Q: What surface of the target does this binder cover?

A: A patch of strands, loops and a short helical stretch on a bacterial PemK/MazF family toxin from a type II toxin-antitoxin system. It mixes hydrophobic side chains with lysines and glutamates.

Q: The target sequence is: MSFPRRGEVFWGLGKKKICPFLVVSNDQGNRYSGDVVVIPGTTQKTDMVYPIEVLVTKGFSTPTKFQADSIFTIGKEELGEKITELSLDIMANVNTALQIELNLE

The starting minibinder, 92 residues long, is: SEAYRRDMDRALAALAARILRNVARENPRFAGISPEEVDELLPDFISEVLQMVAEGGEDDFPFDEAVNGKTMYQRVRDLAERYLSAFAPAQQ

Co-folded model of the target and the binder:
């Protein structure tokens, strides 16, 4: 019954290290698929935030910047502990960043 | 920051432990290894995983791993298989 939901952030294994992953896929897919779609978070260069990036401080020990242009699919088994769930206001900014990156209206 | 590093290490240790236990459970080759015996491997296994990740730099693009090489997840699974294989010589 428990599954990663859109707007939740988990620790997950990236290419070289563990980092935060924000789930952006829809909850129907999140419930039934073995995979979810995520955007990664970084603590690097958080003093510069481009339109396809969203900086978040609440719920993190260090300001974390989610980068919509790095969207990818990850297996649920690669996700670790839940860090937090982003507010609706922050997710609105994430939606805008995704729309810009993917050239959606 | 020190708090972020501590949270990362704790999360990675928990995930590494889950991966070792999952590999031991899902592969019939390792069916002879008890959960208690798997847990004896955890300190060294977790230490090696933490060291492996600490040697890395900032991750650029997680999605390019399968085309150009193994992901960190796959590398941790490979390490888990090596630890379990060394423990279970009778299964060779």
């Amino acid at each position: 019954m428990s599954f990663p939901r859109r707007g939740e952030v988990f620790w997950g294994l990236g290419k070289k290290k563990i980092c935060p992953f924000l789930v952006v896929s829809n909850d129907q897919g999140n419930r039934y698929s073995g995979d979810v779609v995520v955007i990664p978070g970084t603590t690097q260069k958080t003093d510069m935030v481009y339109p396809i990036e969203v900086l978040v401080t609440k719920g993190f020990s260090t300001p974390t910047k989610f980068q919509a242009d790095s969207i990818f699919t990850i297996g649920k088994e690669e996700l670790g502990e839940k860090i937090t769930e982003l507010s609706l206001d922050i997710m609105a900014n994430v939606n805008t960043a995704l729309q810009i990156e993917l050239n959606l209206e | 920051s020190e708090a972020y590093r501590r949270d990362m290490d704790r999360a990675l240790a928990a995930l590494a432990a889950r991966i070792l236990r999952n590999v031991a459970r899902e592969n019939p080759r390792f069916a002879g290894i008890s959960p208690e015996e798997v847990d004896e491997l955890l300190p060294d296994f977790i230490s090696e995983v933490l060291q492996m990740v600490a040697e890395g730099g900032e991750d650029d693009f997680p999605f390019d791993e399968a085309v150009n090489g193994k992901t960190m997840y796959q590398r941790v699974r490979d390490l888990a298989e090596r630890y379990l294989s060394a423990f279970a010589p009778a299964q060779q």

How do they meet?

A: Binder helix 1 lies across target Trp11, Leu13 and Ile18, while helices 2 and 3 reach the target loop carrying Lys15, Lys16 and Lys17. All structures and effects on binding here are computed from a model of the interface, not measured. Each mutant is compared with the reference, the best design so far.

Q: Could R18Y, D64E and T71D together weaken the interaction?

A: Yes, they likely weaken it. Binder Arg18, in helix 1, hydrogen bonds to the backbone of target Glu77 and Leu79, whereas tyrosine finds no lasting contact. The two new loop residues only graze target Lys15. The lost bonds are a plausible cause, though this mutant doesn't isolate them.

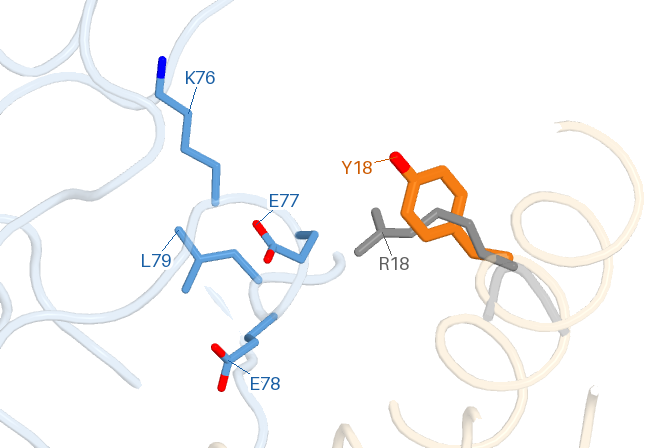
R18Y near target Glu77 and Leu79, with the old side chain gray, the new one orange and target residues blue. Throughout, dashed lines are the polar contacts of just the one model drawn; a bond that most other predictions lack is treated as absent in the text.

Q: Does D7I with R75D do anything to binding at all?

A: Not really; the prediction is neutral. In helix 1, Ile7 rests against target Trp11, which aspartate only brushes, while position 75 in helix 3 stays out of contact. The pose shifts, bringing binder Thr71 against target Gly14 but breaking the salt bridge from binder Arg10 to target Glu81. Gains and losses may cancel.

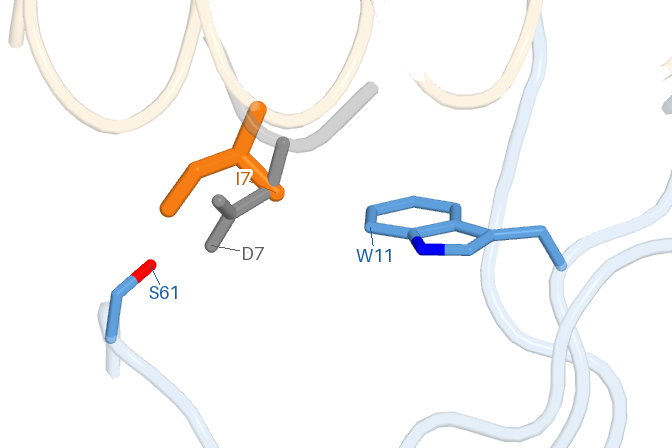
D7I beside target Trp11 and Ser61.

Q: How would you rate M8I for binding?

A: Harmful, most likely. Both side chains sit against target Trp11 and Ile18, so the contacts don't explain it. Perhaps the branched isoleucine fits this helix 1 site less comfortably than a flexible chain.

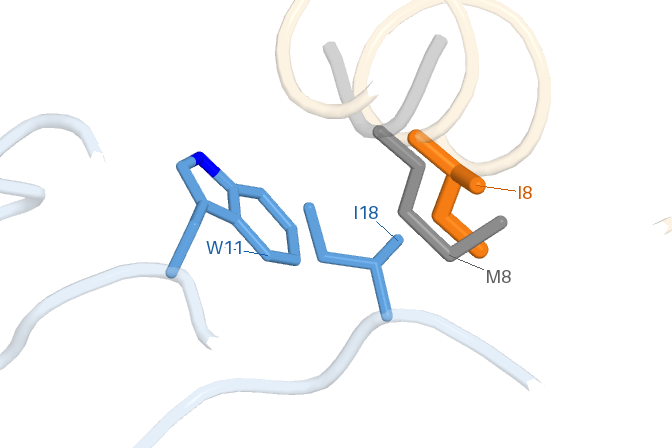
M8I with target Trp11 and Ile18.

Q: Could Y4F, E58S and R75P loosen the binder's hold?

A: Unlikely; it should stay similar. Phe4 keeps the tyrosine's packing against target Trp11, Thr43 and Thr62, suggesting the hydroxyl is dispensable. Binder positions 58 and 75 make no stable contact. In a shifted pose, binder Thr71 hydrogen bonds to target Glu78, while binder Tyr73 leaves target Leu13.

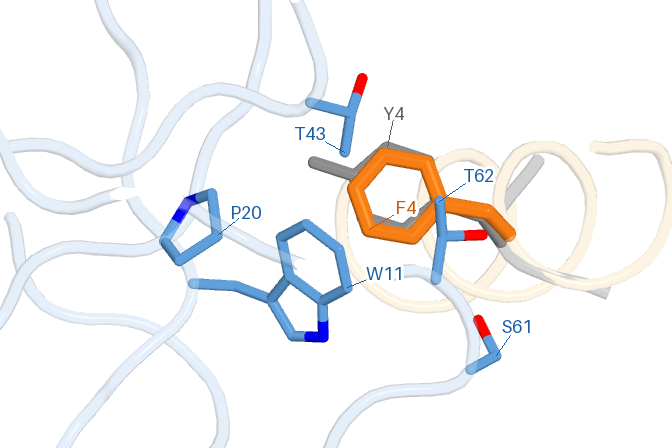
Y4F among target Trp11, Thr43 and Thr62.

Q: Do R18W, I19F and G57N affect binding at all?

A: Yes, they are predicted to weaken it greatly. In the reference, Arg18 bonds to the target backbone, and Ile19 and Gly57 skim target Leu13 and Lys16, respectively. The mutant can't be placed reliably, so crowding by two new rings on helix 1 is only a guess.

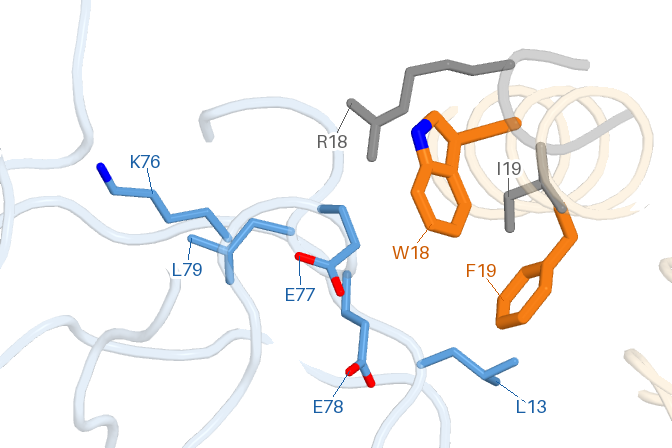
R18W and I19F near target Leu13, Glu77 and Leu79.

Q: How do R10N, F61Y and F63L rate?

A: Neutral, most likely. Asn10 gives up the salt bridge to target Glu81. In the binder loop after helix 2, where neither phenylalanine holds a contact, Leu63 settles against target Ser70 and Phe72, and Tyr61 grazes target Gln67. The new packing may offset the lost charge pair.

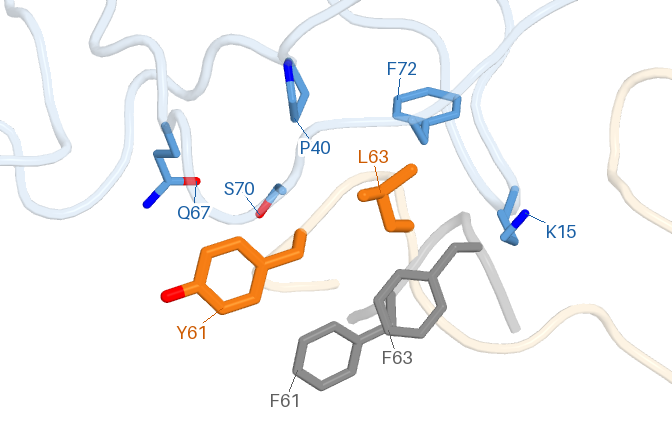
F63L and F61Y near target Gln67, Ser70 and Phe72, with the old binder laid onto the new pose.

Q: Could P62Y weaken the interaction?

A: Probably not; it should be about the same. This binder loop proline has no consistent partner, and tyrosine only brushes target Lys15, so little seems lost or gained.

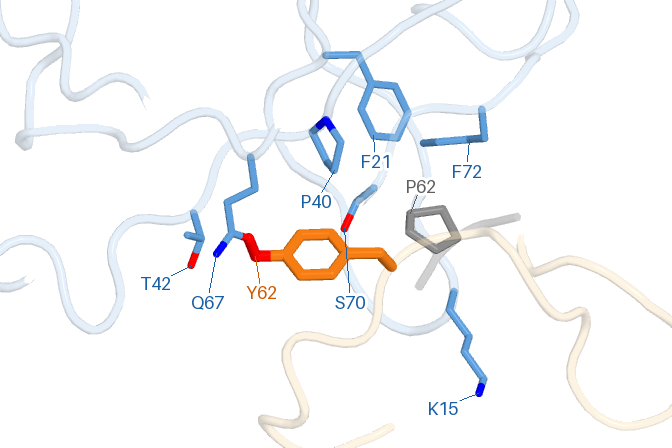
P62Y with target Lys15, Pro40 and Phe72.

Q: Does D7Q with E58Q change binding?

A: Yes, it is expected to weaken it. Gln7 turns a light touch on target Ser61 into a hydrogen bond, and binder position 58 stays unengaged. Binder Arg10 loses its bridge to target Glu81, but neutral mutants lose that too, so the explanation is incomplete.

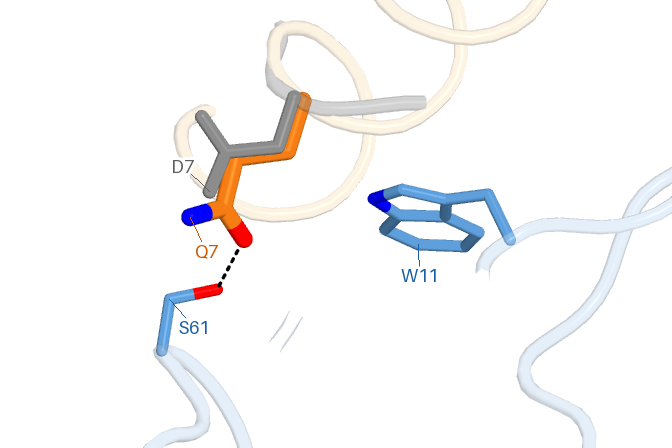
D7Q beside target Trp11 and Ser61.

Q: How would you rate D7L alone?

A: Probably harmful. Like aspartate, leucine hardly meets target Trp11 and Ser61. Binder Asp59 gains a salt bridge to target Lys17, but binder Arg10 and Arg18 lose their links to target Glu81 and Glu77, respectively. The cost may therefore arise farther along helix 1.

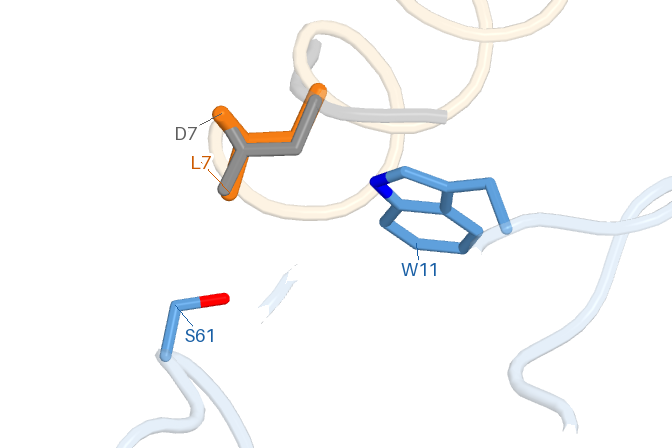
D7L beside target Trp11 and Ser61.

Q: Could S1G with Y73R weaken binding?

A: Yes, likely by a lot, and no trustworthy pose emerges. Binder Ser1 only grazes target Thr62, whereas Tyr73 in helix 3 lies against target Leu13, Glu77 and Glu78. Losing that packing is the likelier cause, even though arginine might seem suited to glutamates.

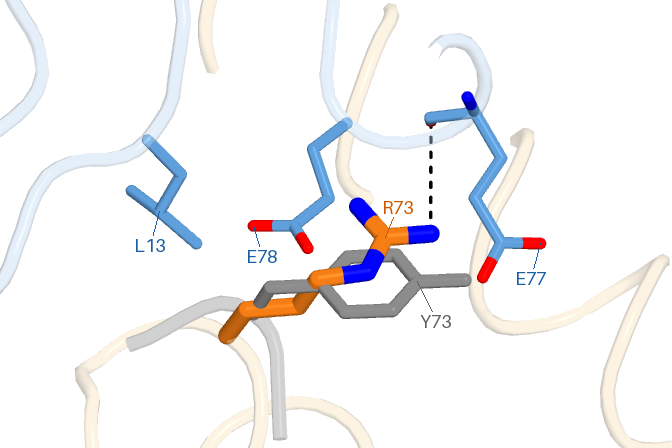
Y73R near target Leu13, Glu77 and Glu78.

Q: Do L15N and Y73V do anything to binding?

A: Yes, predicted binding falls sharply, and the binder's placement becomes uncertain. Binder Leu15 and Tyr73 both cover target Leu13 in the reference. A polar asparagine and a short valine may leave that hydrophobic side chain poorly buried.

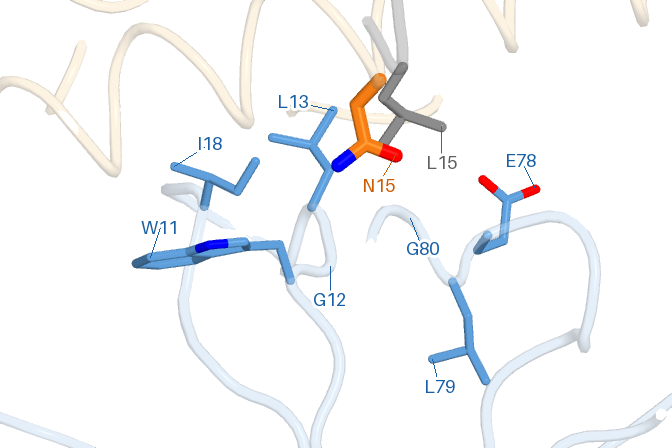
L15N near target Trp11, Leu13 and Ile18.

Q: What is your rating of R10Y, L15R and R75E?

A: Very harmful, most likely, with no dependable pose to inspect. The mutant removes the binder's partner for target Glu81 and puts a charge where leucine meets target Leu13. Burying that charge could be costly, and other substitutions at binder positions 10 and 75 are tolerated, so suspicion falls on L15R.

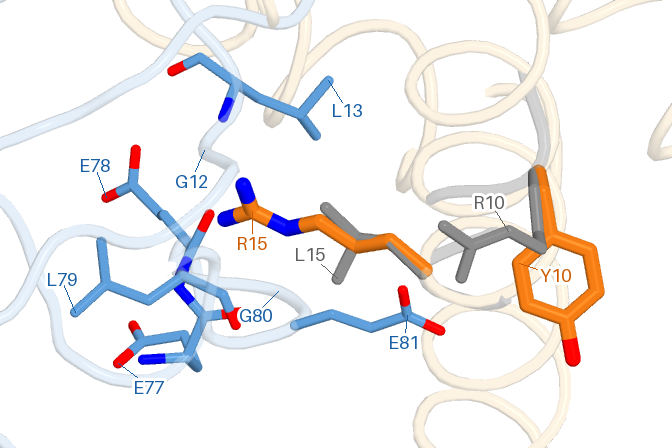
L15R and R10Y near target Leu13 and Glu81, with the mutant laid onto the earlier design's pose.

Q: Could R18Q weaken the interaction?

A: Unlikely; it should strengthen it, and this mutant becomes the reference. Glutamine keeps the hydrogen bond to the backbone of target Leu79, although target Glu77 loses contact with binder positions 18 and 73. The contacts alone don't explain the gain. A shorter, neutral amide may satisfy the backbone at a lower cost in flexibility and desolvation.

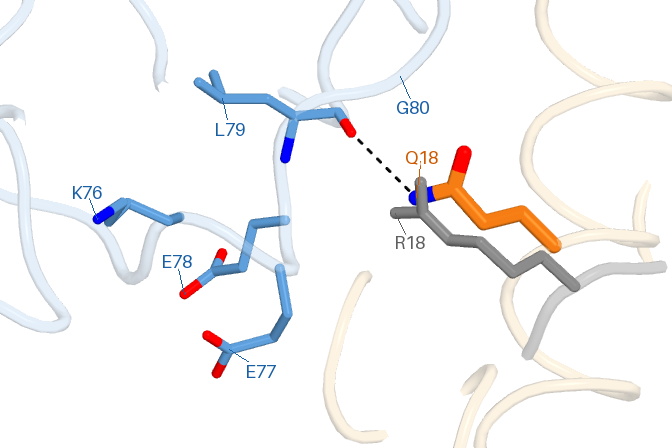
R18Q beside target Glu77 and Leu79.

Q: Does D7E with F63T make any difference?

A: Yes, it strengthens modelled binding, and both substitutions carry forward. In the current reference, Asp7 hydrogen bonds to target Ser61. The longer glutamate keeps that bond and also leans on target Trp11, which may explain the gain. Binder position 63 has no regular partner before or after, and binder Ser1 loses a hydrogen bond to target Thr62.

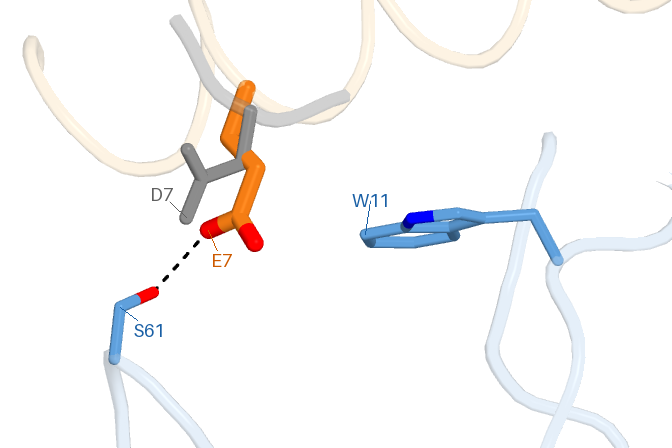
D7E beside target Trp11 and Ser61.

Q: How do G56A, E58D and D64P rate?

A: Beneficial, most likely, and all three enter the reference. In helix 2, Ala56 packs against target Lys16 and makes a backbone hydrogen bond to it, where glycine only brushes it. In the binder loop, two idle positions engage: Pro64 meets target Gly14 and Phe72, and Asp58 grazes target Lys17. Binder Thr63 also reaches Phe72, and binder Glu65 and Val67 reach target Lys15. Alanine and proline restrict the backbone, so they may help hold this stretch in place.

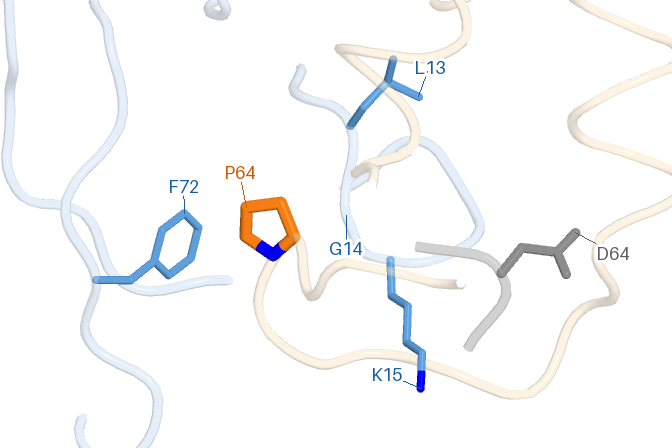
D64P near target Gly14 and Phe72, with the old binder laid onto the new pose.

Q: Could M8Q, D58E and F61D weaken the hold?

A: Unlikely; they should strengthen it, and this becomes the reference. Gln8 retains methionine's packing against target Trp11 and Ile18 and adds a hydrogen bond to the Ile18 backbone. Glu58 reaches far enough for a salt bridge with target Lys17. Unlike phenylalanine, Asp61 lies against target Lys15, bonding backbone to backbone. Acidic residues plausibly suit this lysine-rich loop, though no one substitution can take the credit.

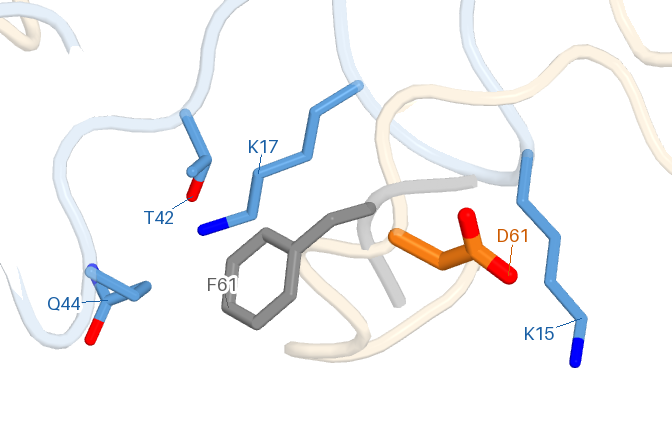
F61D near target Lys15 and Lys17.

Q: Do E7W, P62Y and P64W alter binding?

A: Yes, they are predicted to weaken it severely. Trp7 spreads over target Trp11, Phe60 and Ile83 but loses the hydrogen bond to target Ser61. In the reference, Pro62 now sits on target Cys19 and Pro40, and Pro64 on target Phe72. Neither aromatic replacement holds a contact, and binder Asp59 lets go of target Lys15 and Lys16. P62Y is neutral in the starting design, but an engaged loop may be less forgiving.

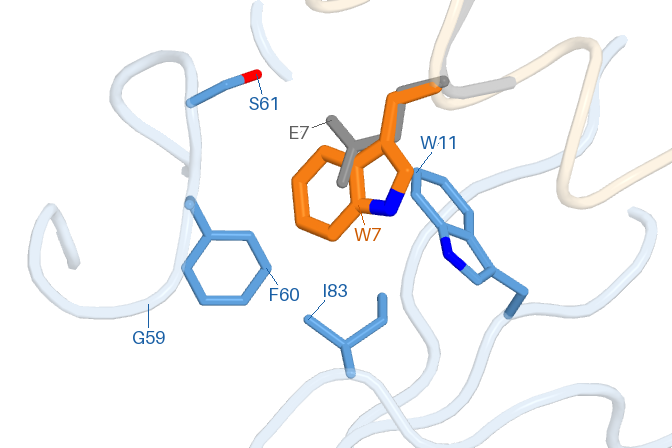
E7W among target Trp11, Phe60, Ser61 and Ile83.

Q: How would you rate D61N, P62Q and Y73N?

A: Neutral, most likely. Asn61 stays against target Lys15 without the backbone bond, Gln62 keeps proline's partners and adds target Thr42, and Asn73 still meets target Glu78. Binder Asp60 loses its bridge to target Lys17 and its packing against target Gln44. With the loop engaged, the binder may depend less on a ring at position 73.

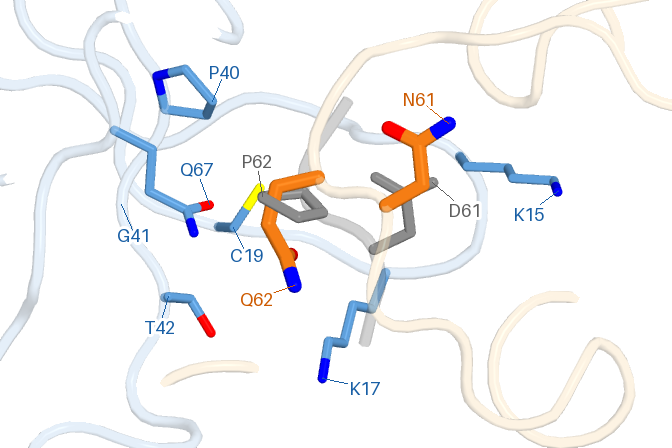
P62Q and D61N near target Lys15, Cys19, Pro40 and Thr42.

Q: Could Y73F weaken the interaction?

A: Unlikely; it should stay similar, so the reference keeps tyrosine. Phenylalanine preserves the contact with target Glu78 and adds target Glu77, suggesting the hydroxyl contributes little.

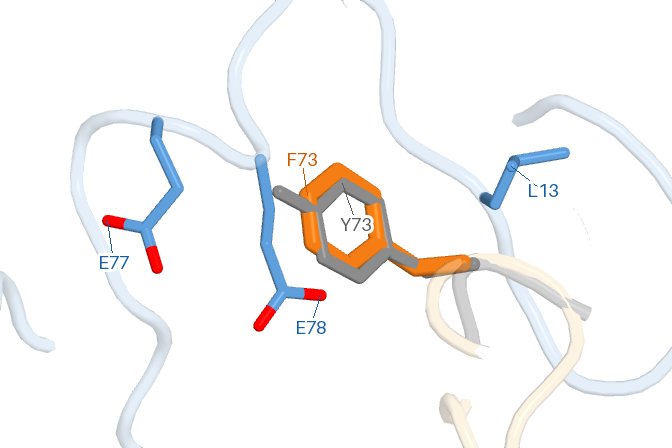
Y73F near target Leu13, Glu77 and Glu78.

Q: Which design comes out best overall?

A: The one carrying D7E, M8Q, R18Q, G56A, F61D, F63T and D64P, with position 58 back at glutamate. Its predicted binding is far better than the start's, and its interface is modelled with confidence.

Its sequence is: SEAYRREQDRALAALAAQILRNVARENPRFAGISPEEVDELLPDFISEVLQMVAEAGEDDDPTPEAVNGKTMYQRVRDLAERYLSAFAPAQQ

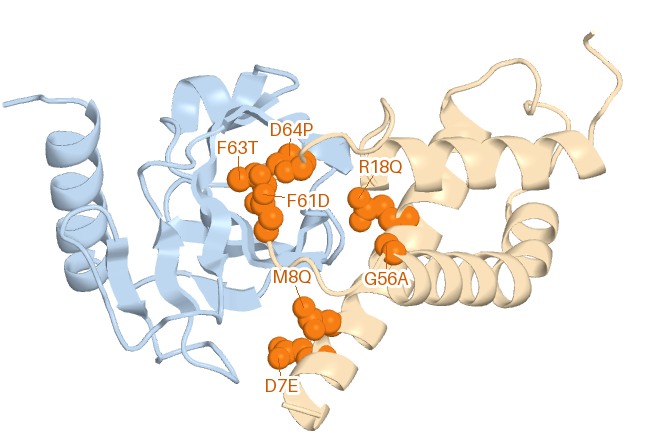
The whole final complex, with the target pale blue, the binder pale orange and side chains that differ from the start as orange spheres.

Q: So what does this target want from a binder?

A: The predictions favor a helix covering target Trp11, Leu13 and Ile18, with an aromatic ring at binder position 4, alanine at 11 and leucines at 12 and 15. Around these, they favor medium-length polar side chains: binder Glu7 and Gln8 both pack and hydrogen bond, while Gln18 bonds to the backbone of target Glu77 and Leu79 in the final model. Binder Arg10 pairs with target Glu81, though that bridge appears replaceable.

They also favor alanine at binder position 56, followed by an acidic loop. There, Glu58, Asp59, Asp60 and Glu65 pair with target Lys15 or Lys17, and the backbone at 61 and 63 bonds to that of Lys15. Compact binder residues at 62 to 64 cover target Cys19, Pro40 and Phe72.

The predictions disfavor leucine at binder position 7 and isoleucine at 8. With less certainty, because the substitutions come in groups, they argue against aromatics at 18, polar or charged residues at 15, losing the ring at 73 before the loop engages, and bulky rings in place of the engaged loop's prolines.